# Designing a Minibinder against the ParE Toxin: Mutations at a Mixed Greasy and Charged Surface

The target is the archaeal ParE toxin, the toxin half of the type II toxin-antitoxin system parDE. Its sequence, which may be one domain of the protein, is: MASGDQKFEVFLSDDALAALNGLDKPLRERVKKRLEALAMLRPARTLKKHPDVWVLEIGDYRALYLINKVAKTRTVFFIGSHKG

The binder is a minibinder of 68 residues, and its starting sequence is: QSLYLSSETIAKMARIVRMLERLLGKEQESGEIFNLKVEFALKLARMDLTDEEIERAVEEFARRLRAQ

Structure prediction before any mutation:
């Protein structure tokens, strides 16, 4: 929402955007809202084997993202179900 | 694209991002440039390439970014 030094820009890779747009509308809107929150959200969890890959849990789905603290960006490169 | 992304592909993507960061640095990088690196790294990680082919592709990408 509002810009500031502590706010991160959130980008979606082409693959992540395609995955988001492939969700049916109610789920897509819920996931989109959670992704918008990444701009201000404190990162909490990485993948066990990949400590620089961050995870946002969204119900049965997860979004994987990378953080660049210098550019103040978070890039979501994967959105998918836990049940894969 | 599948709803699944293998741990091996994730590891390759993360490694490629780190290779690019070593070659190009992180300072003064725009968010758009970081996004391009992540997109490239993921695309490359999905290809069936040897480590040498990955290294060559990463170096060529870095060279093109520096030229701009």
């Amino acid at each position: 929402m509002a810009s500031g030094d502590q706010k991160f820009e959130v980008f979606l890779s082409d693959d992540a955007l395609a995955a988001l747009n492939g969700l049916d509308k109610p789920l897509r809107e819920r996931v989109k809202k959670r992704l918008e929150a990444l701009a201000m959200l404190r990162p909490a969890r990485t993948l066990k084997k990949h400590p620089d890959v961050w995870v946002l849990e969204i119900g049965d789905y997860r979004a994987l993202y990378l953080i660049n603290k210098v550019a103040k960006t978070r890039t979501v490169f994967f959105i998918g179900s836990h049940k894969g | 694209q599948s709803l699944y992304l293998s741990s091996e592909t994730i590891a390759k993507m993360a490694r490629i991002v780190r290779m690019l960061e070593r070659l190009l640095g992180k300072e003064q990088e725009s968010g758009e440039i970081f996004n391009l690196k992540v997109e490239f790294a993921l695309k490359l990680a999905r290809m069936d390439l040897t480590d040498e082919e990955i290294e060559r592709a990463v170096e060529e990408f870095a060279r093109r970014l520096r030229a701009q």

The site poses a double problem. Strands of the target offer a greasy face, with Phe11, Leu64, Leu66, Phe77 and Phe78 among its residues. Around that face lie charged and polar groups: Asp14 and Asp15 on a helix, and Lys49, His50 and Asp52 on a loop. A binder has to bury apolar side chains against the first region while matching charge and polarity in the second.

The starting binder addressed both. From its first helix, Ile10 and Met13 packed on apolar target residues, and Arg18 paired with target Asp52. From its second helix, Phe34, Val38 and Leu42 covered the strands, while Arg46 paired with target Asp15. Structures and outcomes alike were computed: nothing was tested in the laboratory, and every effect on binding is a model's prediction.

Each design below was built on the running best and compared with it. At first, the running best was the starting binder.

## Met13Lys/Phe34Leu

This design put a lysine in the first helix and a leucine in the second, and it ranked worse than the running best. Met13 had packed on target Leu66 and Phe77, and Phe34 on Leu66, Ile67 and Asn68. For the mutated side chains the model gave no placement reliable enough to read, so the new contacts are unknown. A likely reason is that lysine brings a positive charge to a greasy patch, though the smaller leucine may have contributed too. The two effects cannot be separated. Neither mutation was kept.

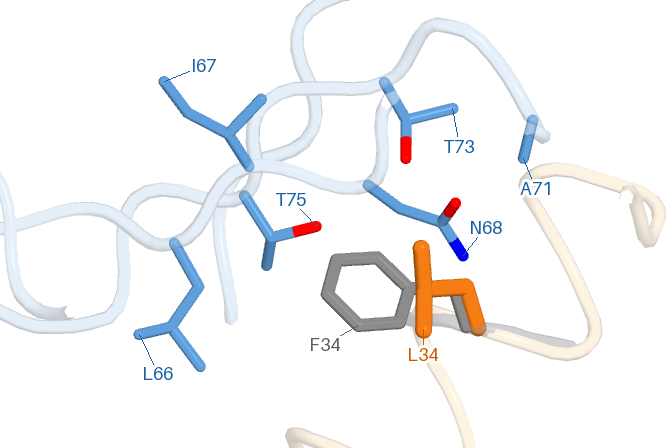
Close-up of Phe34Leu, with the variant laid onto the earlier design's pose: the old side chain is gray, the new one orange, and target residues Leu66, Ile67, Asn68, Ala71, Thr73 and Thr75 are blue. Throughout, dashed lines are the polar contacts of just the one model drawn; the description keeps to bonds found in a majority of the models.

## Ser7Asp/Glu39Asn

This design changed one polar residue in each of the first two helices, and its predicted affinity was far higher. Ser7 had bonded to target His50 through both its backbone and its side chain; Asp7 kept only the side-chain hydrogen bond. Glu39 had packed on target Ser13 and Asp14 and bonded to the backbone of Asp14, but its negative charge sat close to that of Asp14. Asn39 kept the packing and the backbone bond, and added a hydrogen bond to the Asp14 side chain. Relief of the repulsion between like charges probably helped, but the mutations came together and their shares are unknown. Both were carried forward into a new running best.

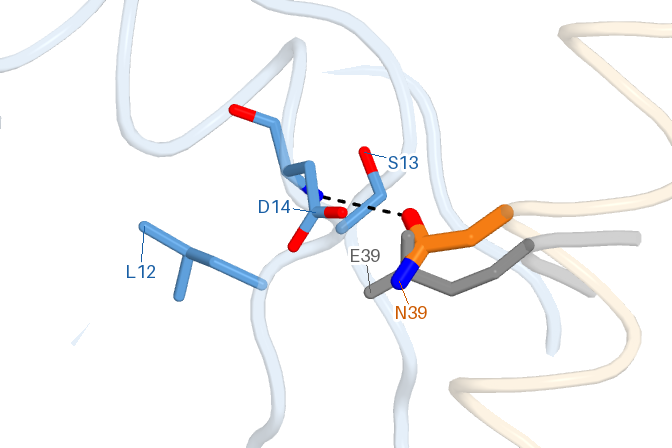
Close-up of Glu39Asn, with target residues Leu12, Ser13 and Asp14.

## Leu3Pro/Phe34Gly

Here a proline entered the N-terminal loop and a glycine replaced Phe34, and the modelled interface deteriorated. Leu3 had only grazed target Phe78 and Gly80, and Pro3 still grazed Phe78. Phe34 had packed on Leu66 and Thr75, whereas Gly34 held no lasting contact. The binder's Val17 and Lys26 picked up contacts with Leu66 and Asn68, but Glu32 and Asn35 lost their packing on Phe11. Glycine has no side chain to fill the space left by phenylalanine, which probably explains much of the loss, although Leu3Pro was present as well. The running best was unchanged.

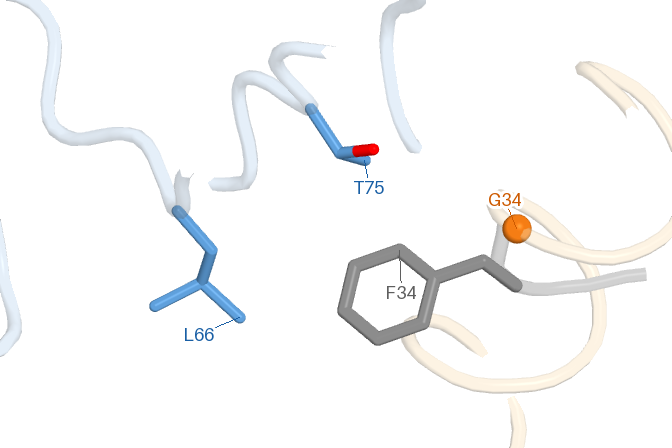
Close-up of Phe34Gly, with target residues Leu66 and Thr75.

## Tyr4Pro/Val58Ala

This pair touched the N-terminal loop and the third helix, and predicted affinity was about the same. Tyr4 had made only slight contact with target Phe78, and Pro4 made equally slight contact with Gly84. Residue 58 had no steady contact with the target as valine or as alanine. With so little interface at stake, a flat result is unsurprising. The design was not carried forward.

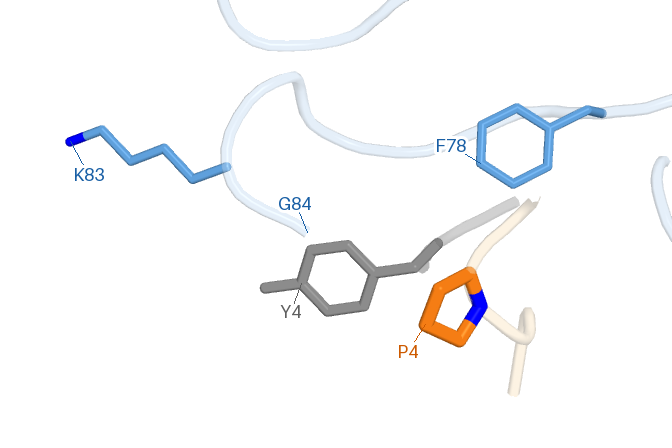
Close-up of Tyr4Pro, with target residues Phe78, Lys83 and Gly84.

## Arg18Tyr

This single mutation replaced a charged residue of the first helix with an aromatic one, and the design ranked level with the running best. Arg18 had formed a salt bridge with target Asp52; Tyr18 formed no steady contact at all. The contacts alone would suggest a loss, and they do not explain why none was predicted. One possibility is that this salt bridge contributed little to the computed binding. Arg18 stayed in the running best.

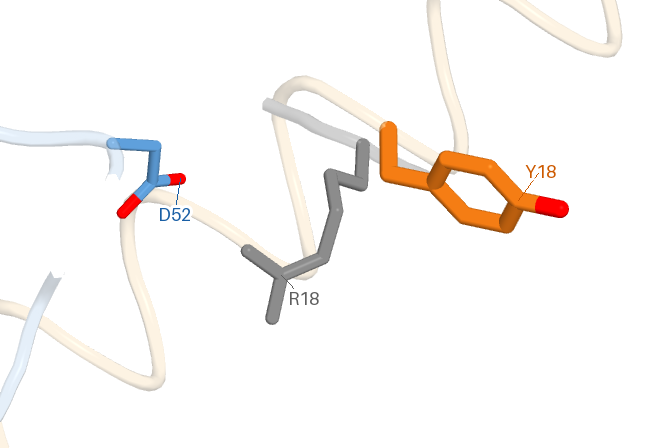
Close-up of Arg18Tyr, with target residue Asp52.

## Leu3Tyr

At position 3, in the N-terminal loop, a larger aromatic side chain was computed to be neither favorable nor unfavorable. Leu3 had lightly touched target Phe78 and Gly80, and Tyr3 lightly touched Phe78 alone. The extra size and aromaticity did not become real packing in the model, which fits the unchanged prediction. Leu3 was retained.

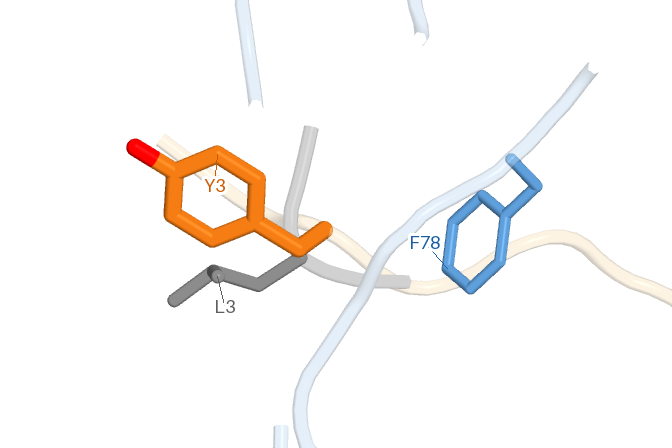
Close-up of Leu3Tyr, with target residue Phe78.

## Glu27Leu/Arg46Ser

This design removed a charge from the loop after the first helix and another from the second helix, and it ranked worse. Glu27 had made marginal contact with target Val70, which Leu27 did not keep. Arg46 had formed a salt bridge with target Asp15, and Ser46 reached nothing steadily. Loss of the positive charge opposite Asp15 is the more visible change and a plausible cause, but Glu27Leu cannot be cleared of blame. Both mutations were dropped.

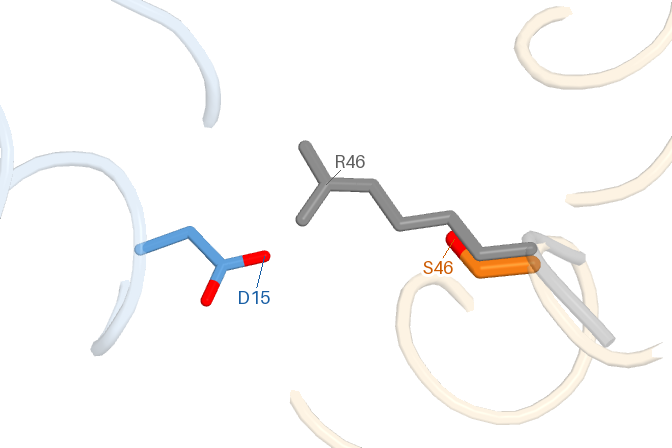
Close-up of Arg46Ser, with target residue Asp15.

## Tyr4Gly

This mutation stripped position 4 of its side chain, and predicted affinity hardly moved. Tyr4 had grazed target Phe78, and so did Gly4. Since the aromatic ring had not been packing firmly in the running best, its removal probably cost little. Tyr4 remained in place.

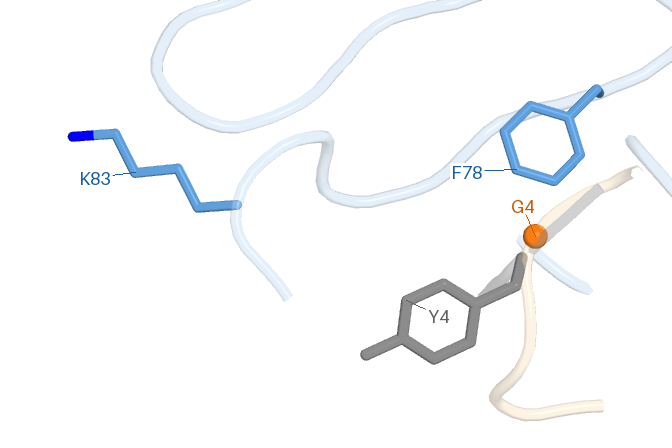
Close-up of Tyr4Gly, with target residues Phe78 and Lys83.

## Ala11Ser

Ala11 sits on the first helix, where it lightly touched target His50. Serine in its place left the modelled interface no better and no worse. Ser11 touched His50 just as lightly and formed no hydrogen bond with it, so the added hydroxyl appears to have gone unused. Ala11 was kept.

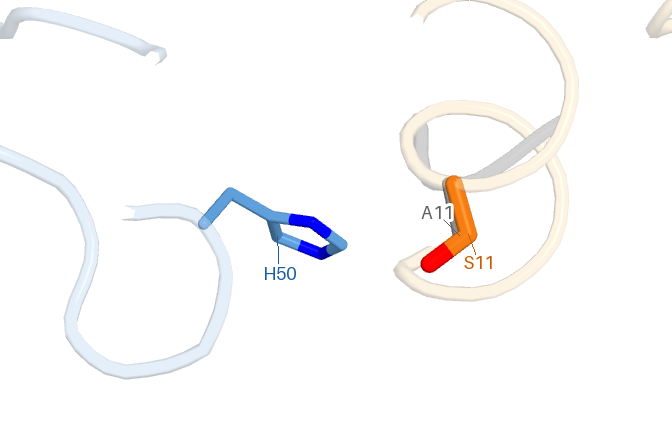
Close-up of Ala11Ser, with target residue His50.

## Asp7Thr/Glu27Val

This design replaced two acidic residues with uncharged ones, and it was computed to be unfavorable. Asp7 had bonded to target His50 through its side chain. Thr7 bonded to His50 through both side chain and backbone, so a simple tally of hydrogen bonds would point the wrong way. Glu27 had made slight contact with Val70, which Val27 lost. The missing negative charge at position 7 may matter more than the extra bond, but the change at position 27 leaves that unproven. The running best stood.

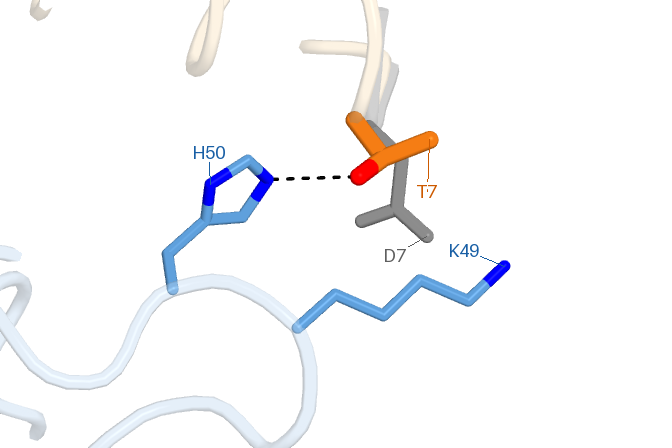
Close-up of Asp7Thr, with target residues Lys49 and His50.

## Leu3Thr/Ile10Asn

Two apolar residues, one in the N-terminal loop and one in the first helix, became polar, and predicted affinity was far lower. Ile10 had packed on target His50, and Leu3 had brushed Phe78 and Gly80. The model could not place either new side chain with confidence, so there are no new contacts to interpret. Asparagine is a poor substitute for a greasy side chain in a packed position, which makes Ile10Asn a reasonable suspect, though the pair was never separated. Neither mutation went forward.

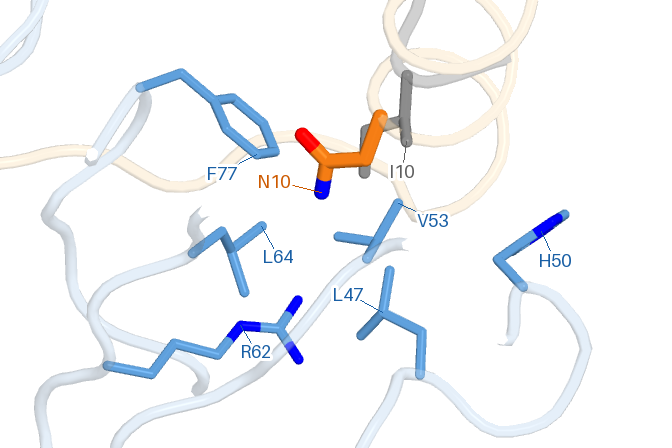
Close-up of Ile10Asn, with target residues Leu47, His50, Val53, Arg62, Leu64 and Phe77.

## Asn35Leu

This mutation exchanged a polar residue of the second helix for an apolar one, and the design ranked better. Asn35 had packed on target Phe11 and made a side-chain hydrogen bond to the backbone of Leu12. Leu35 gave up that bond but still packed on Phe11. A greasy side chain probably suits the aromatic ring of Phe11 well enough to outweigh the lost bond. As the only mutation in the design, Asn35Leu accounts for the gain, and it joined the running best.

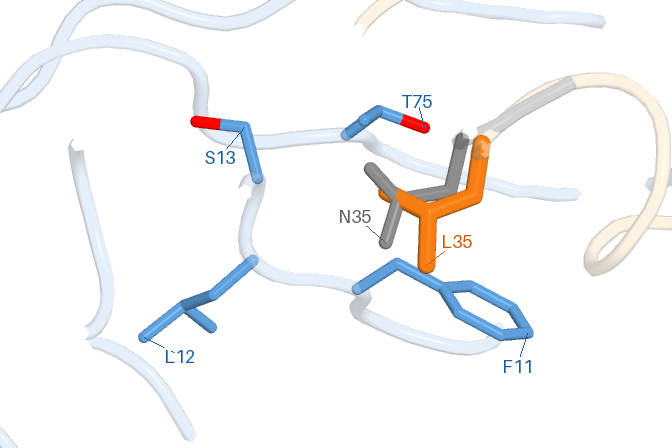
Close-up of Asn35Leu, with target residues Phe11, Leu12, Ser13 and Thr75.

## Gly31Ala

At the start of the second helix, alanine replaced glycine, and the modelled interface deteriorated. Gly31 had lightly touched target Phe11, Ala71 and Thr73, while Ala31 packed on Phe11. That local gain came with losses nearby: the binder's Glu32 no longer packed on Phe11, and Asn39 lost its hydrogen bond to the Asp14 side chain. Even one added methyl group may be too bulky for this close spot. Gly31 was restored.

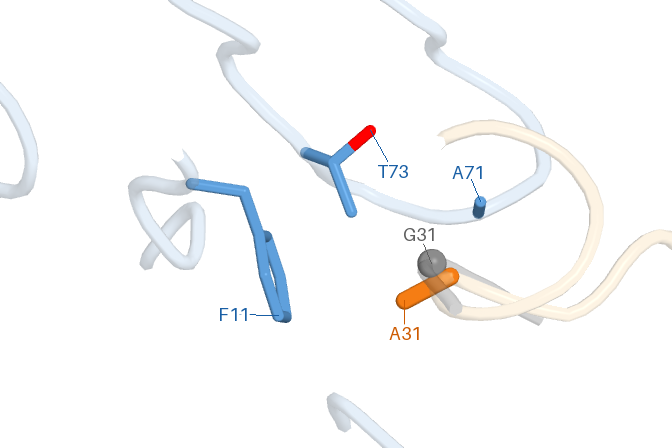
Close-up of Gly31Ala, with target residues Phe11, Ala71 and Thr73.

## Gln1Pro/Ser2Pro

Two prolines at the very start of the chain left predicted affinity essentially unchanged. Gln1 had no steady contact with the target, and neither did Pro1. Ser2 had grazed target Phe78 and Ile79, a touch that Pro2 lost. Elsewhere, the binder's Leu42 moved its packing from Phe77 to Asp15. These end residues seem to carry little of the computed interface. The design was set aside.

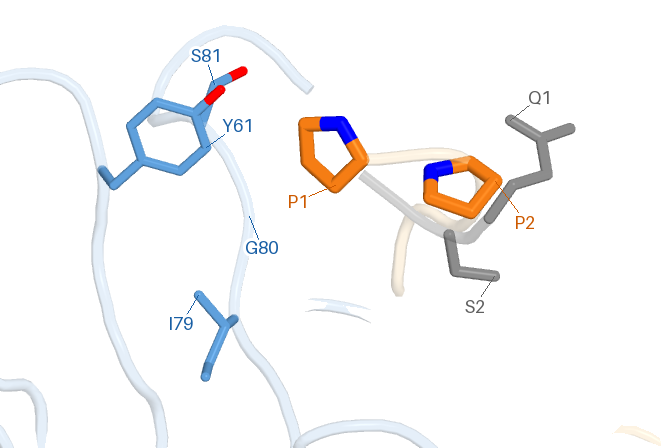
Close-up of Gln1Pro and Ser2Pro, with the old binder laid onto the new pose and target residues Tyr61, Ile79, Gly80 and Ser81.

## Glu32Arg/Asp48Pro

This design reversed a charge on the second helix and placed a proline in the loop after it, and it ranked about the same. Glu32 had packed on target Phe11 while sitting near the like charge of target Glu9. Arg32 kept the packing and removed the like charge, yet no improvement was predicted. Residue 48 had no steady contact before or after. The repulsion from Glu9 may have been weak, or one mutation may have masked the other. Neither was adopted.

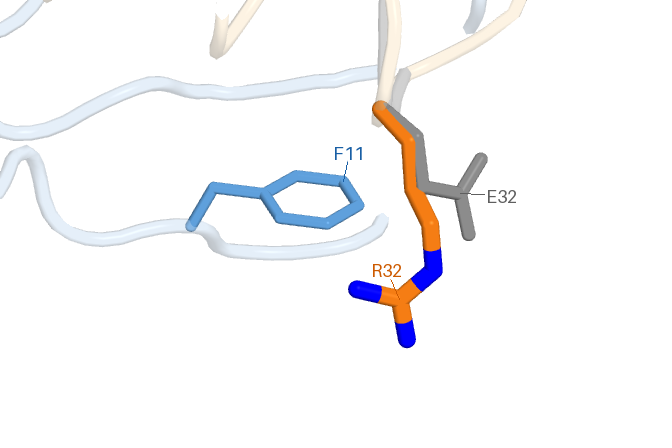
Close-up of Glu32Arg, with target residue Phe11.

## Asp7Leu/Glu32Met

Here two acidic residues became apolar, and the design ranked far worse. In the running best, Asp7 formed a salt bridge with target Lys49 and a hydrogen bond with His50. Leu7 had neither and only skimmed Leu47 and His50. Met32 still packed on Phe11, as Glu32 had, but the binder's Asn39 lost its hydrogen bond to Asp14. The likeliest cause is the loss of a negative charge beside Lys49, with some doubt because Glu32Met was also present. Asp7 and Glu32 both stayed.

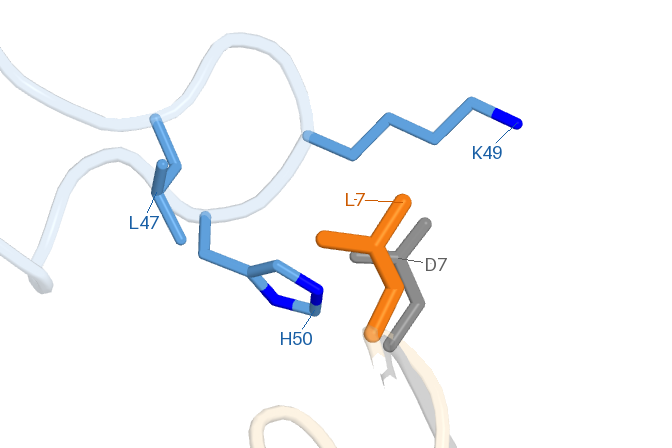
Close-up of Asp7Leu, with target residues Leu47, Lys49 and His50.

## Leu35Tyr

This mutation returned to position 35, on the second helix, and was computed to be strongly unfavorable. Leu35 had packed on target Phe11. Tyr35 packed on both Phe11 and Leu12 and made a hydrogen bond to Asp14, while Phe34 and Val38 also gained contacts. Against this, Glu32 lost its packing on Phe11. On paper the interface looks richer, so the contacts do not explain the large predicted loss. Leu35 was retained.

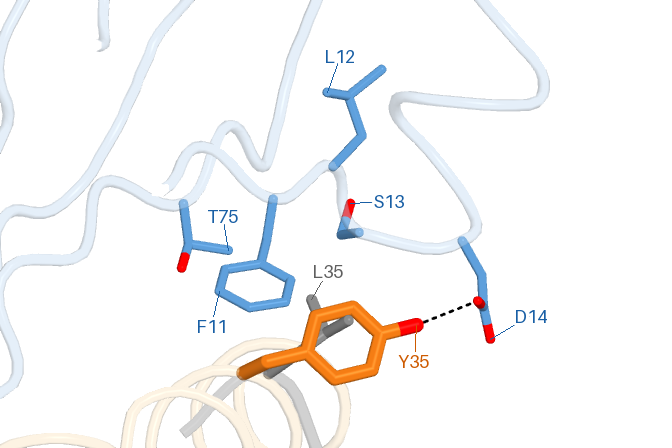
Close-up of Leu35Tyr, with target residues Phe11, Leu12, Ser13, Asp14 and Thr75.

## Ala14Leu/Lys37Ile

This design enlarged an apolar residue on the first helix and replaced a lysine on the second, and its predicted affinity was higher. Ala14 had only skimmed target Asp52, whereas Leu14 packed on Asp52 and Val53. Residue 37 had no steady contact with the target as lysine or as isoleucine. Glu32 lost its packing on Phe11, and Leu42 shifted from Phe77 to Asp15. The larger greasy surface at position 14 is a plausible source of the gain, although the contribution of Lys37Ile was not isolated. Both mutations were carried forward.

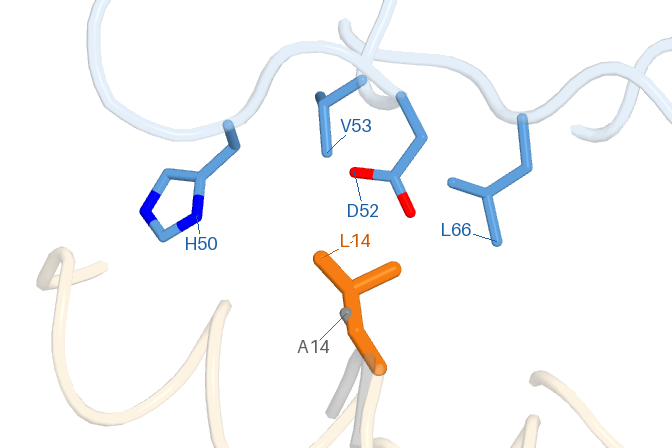
Close-up of Ala14Leu, with target residues His50, Asp52, Val53 and Leu66.

## The Best Design

The overall best was this last running best, which combined Ser7Asp, Glu39Asn, Asn35Leu, Ala14Leu and Lys37Ile. It ranked far better than the starting binder, and the model was confident in its interface. Its sequence is: QSLYLSDETIAKMLRIVRMLERLLGKEQESGEIFLLIVNFALKLARMDLTDEEIERAVEEFARRLRAQ

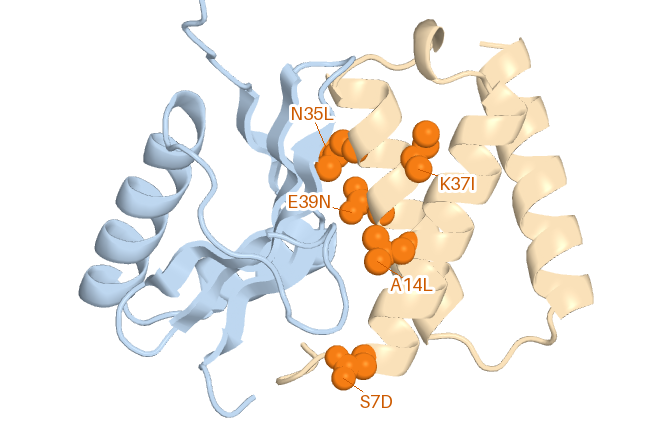
The whole final complex, with the target in pale blue, the binder in pale orange, and the side chains that differ from the start shown as orange spheres.

## What This Target Wants from a Binder

The predictions favor a greasy core with selected charges around it. At binder position 34, phenylalanine packed on the strand residues, and both the leucine and glycine designs ranked worse, each with a partner mutation. Met13 and Ile10 also appear to need apolar side chains, though their polar replacements were tested only in pairs. Position 35, facing target Phe11, favored leucine over both asparagine and tyrosine; both comparisons were clean, and the second warns that more contacts need not mean better predicted binding. Position 14 probably favors a larger apolar residue that can reach Val53.

Around this core, charge has to match the neighborhood. Aspartate at position 7, near Lys49 and His50, was part of every favorable comparison, and serine, threonine and leucine all appeared on the losing side, always alongside another mutation. Next to Asp14, the neutral asparagine at position 39 is preferable to glutamate, again with shared credit. Arg46 opposite Asp15 seems worth keeping, but the salt bridge between Arg18 and Asp52 could be lost at no predicted cost. An ion pair is therefore a hypothesis to test, not a guaranteed gain.

Some positions call for restraint. Gly31 sits in a close spot where even alanine was unfavorable. The N-terminal loop was tolerant at positions 1, 2 and 4, and at position 3 when tyrosine was tried alone, so it offers little leverage. The predictions favor avoiding polar or charged groups in the greasy core, negative charge beside Asp14, and added bulk at position 31.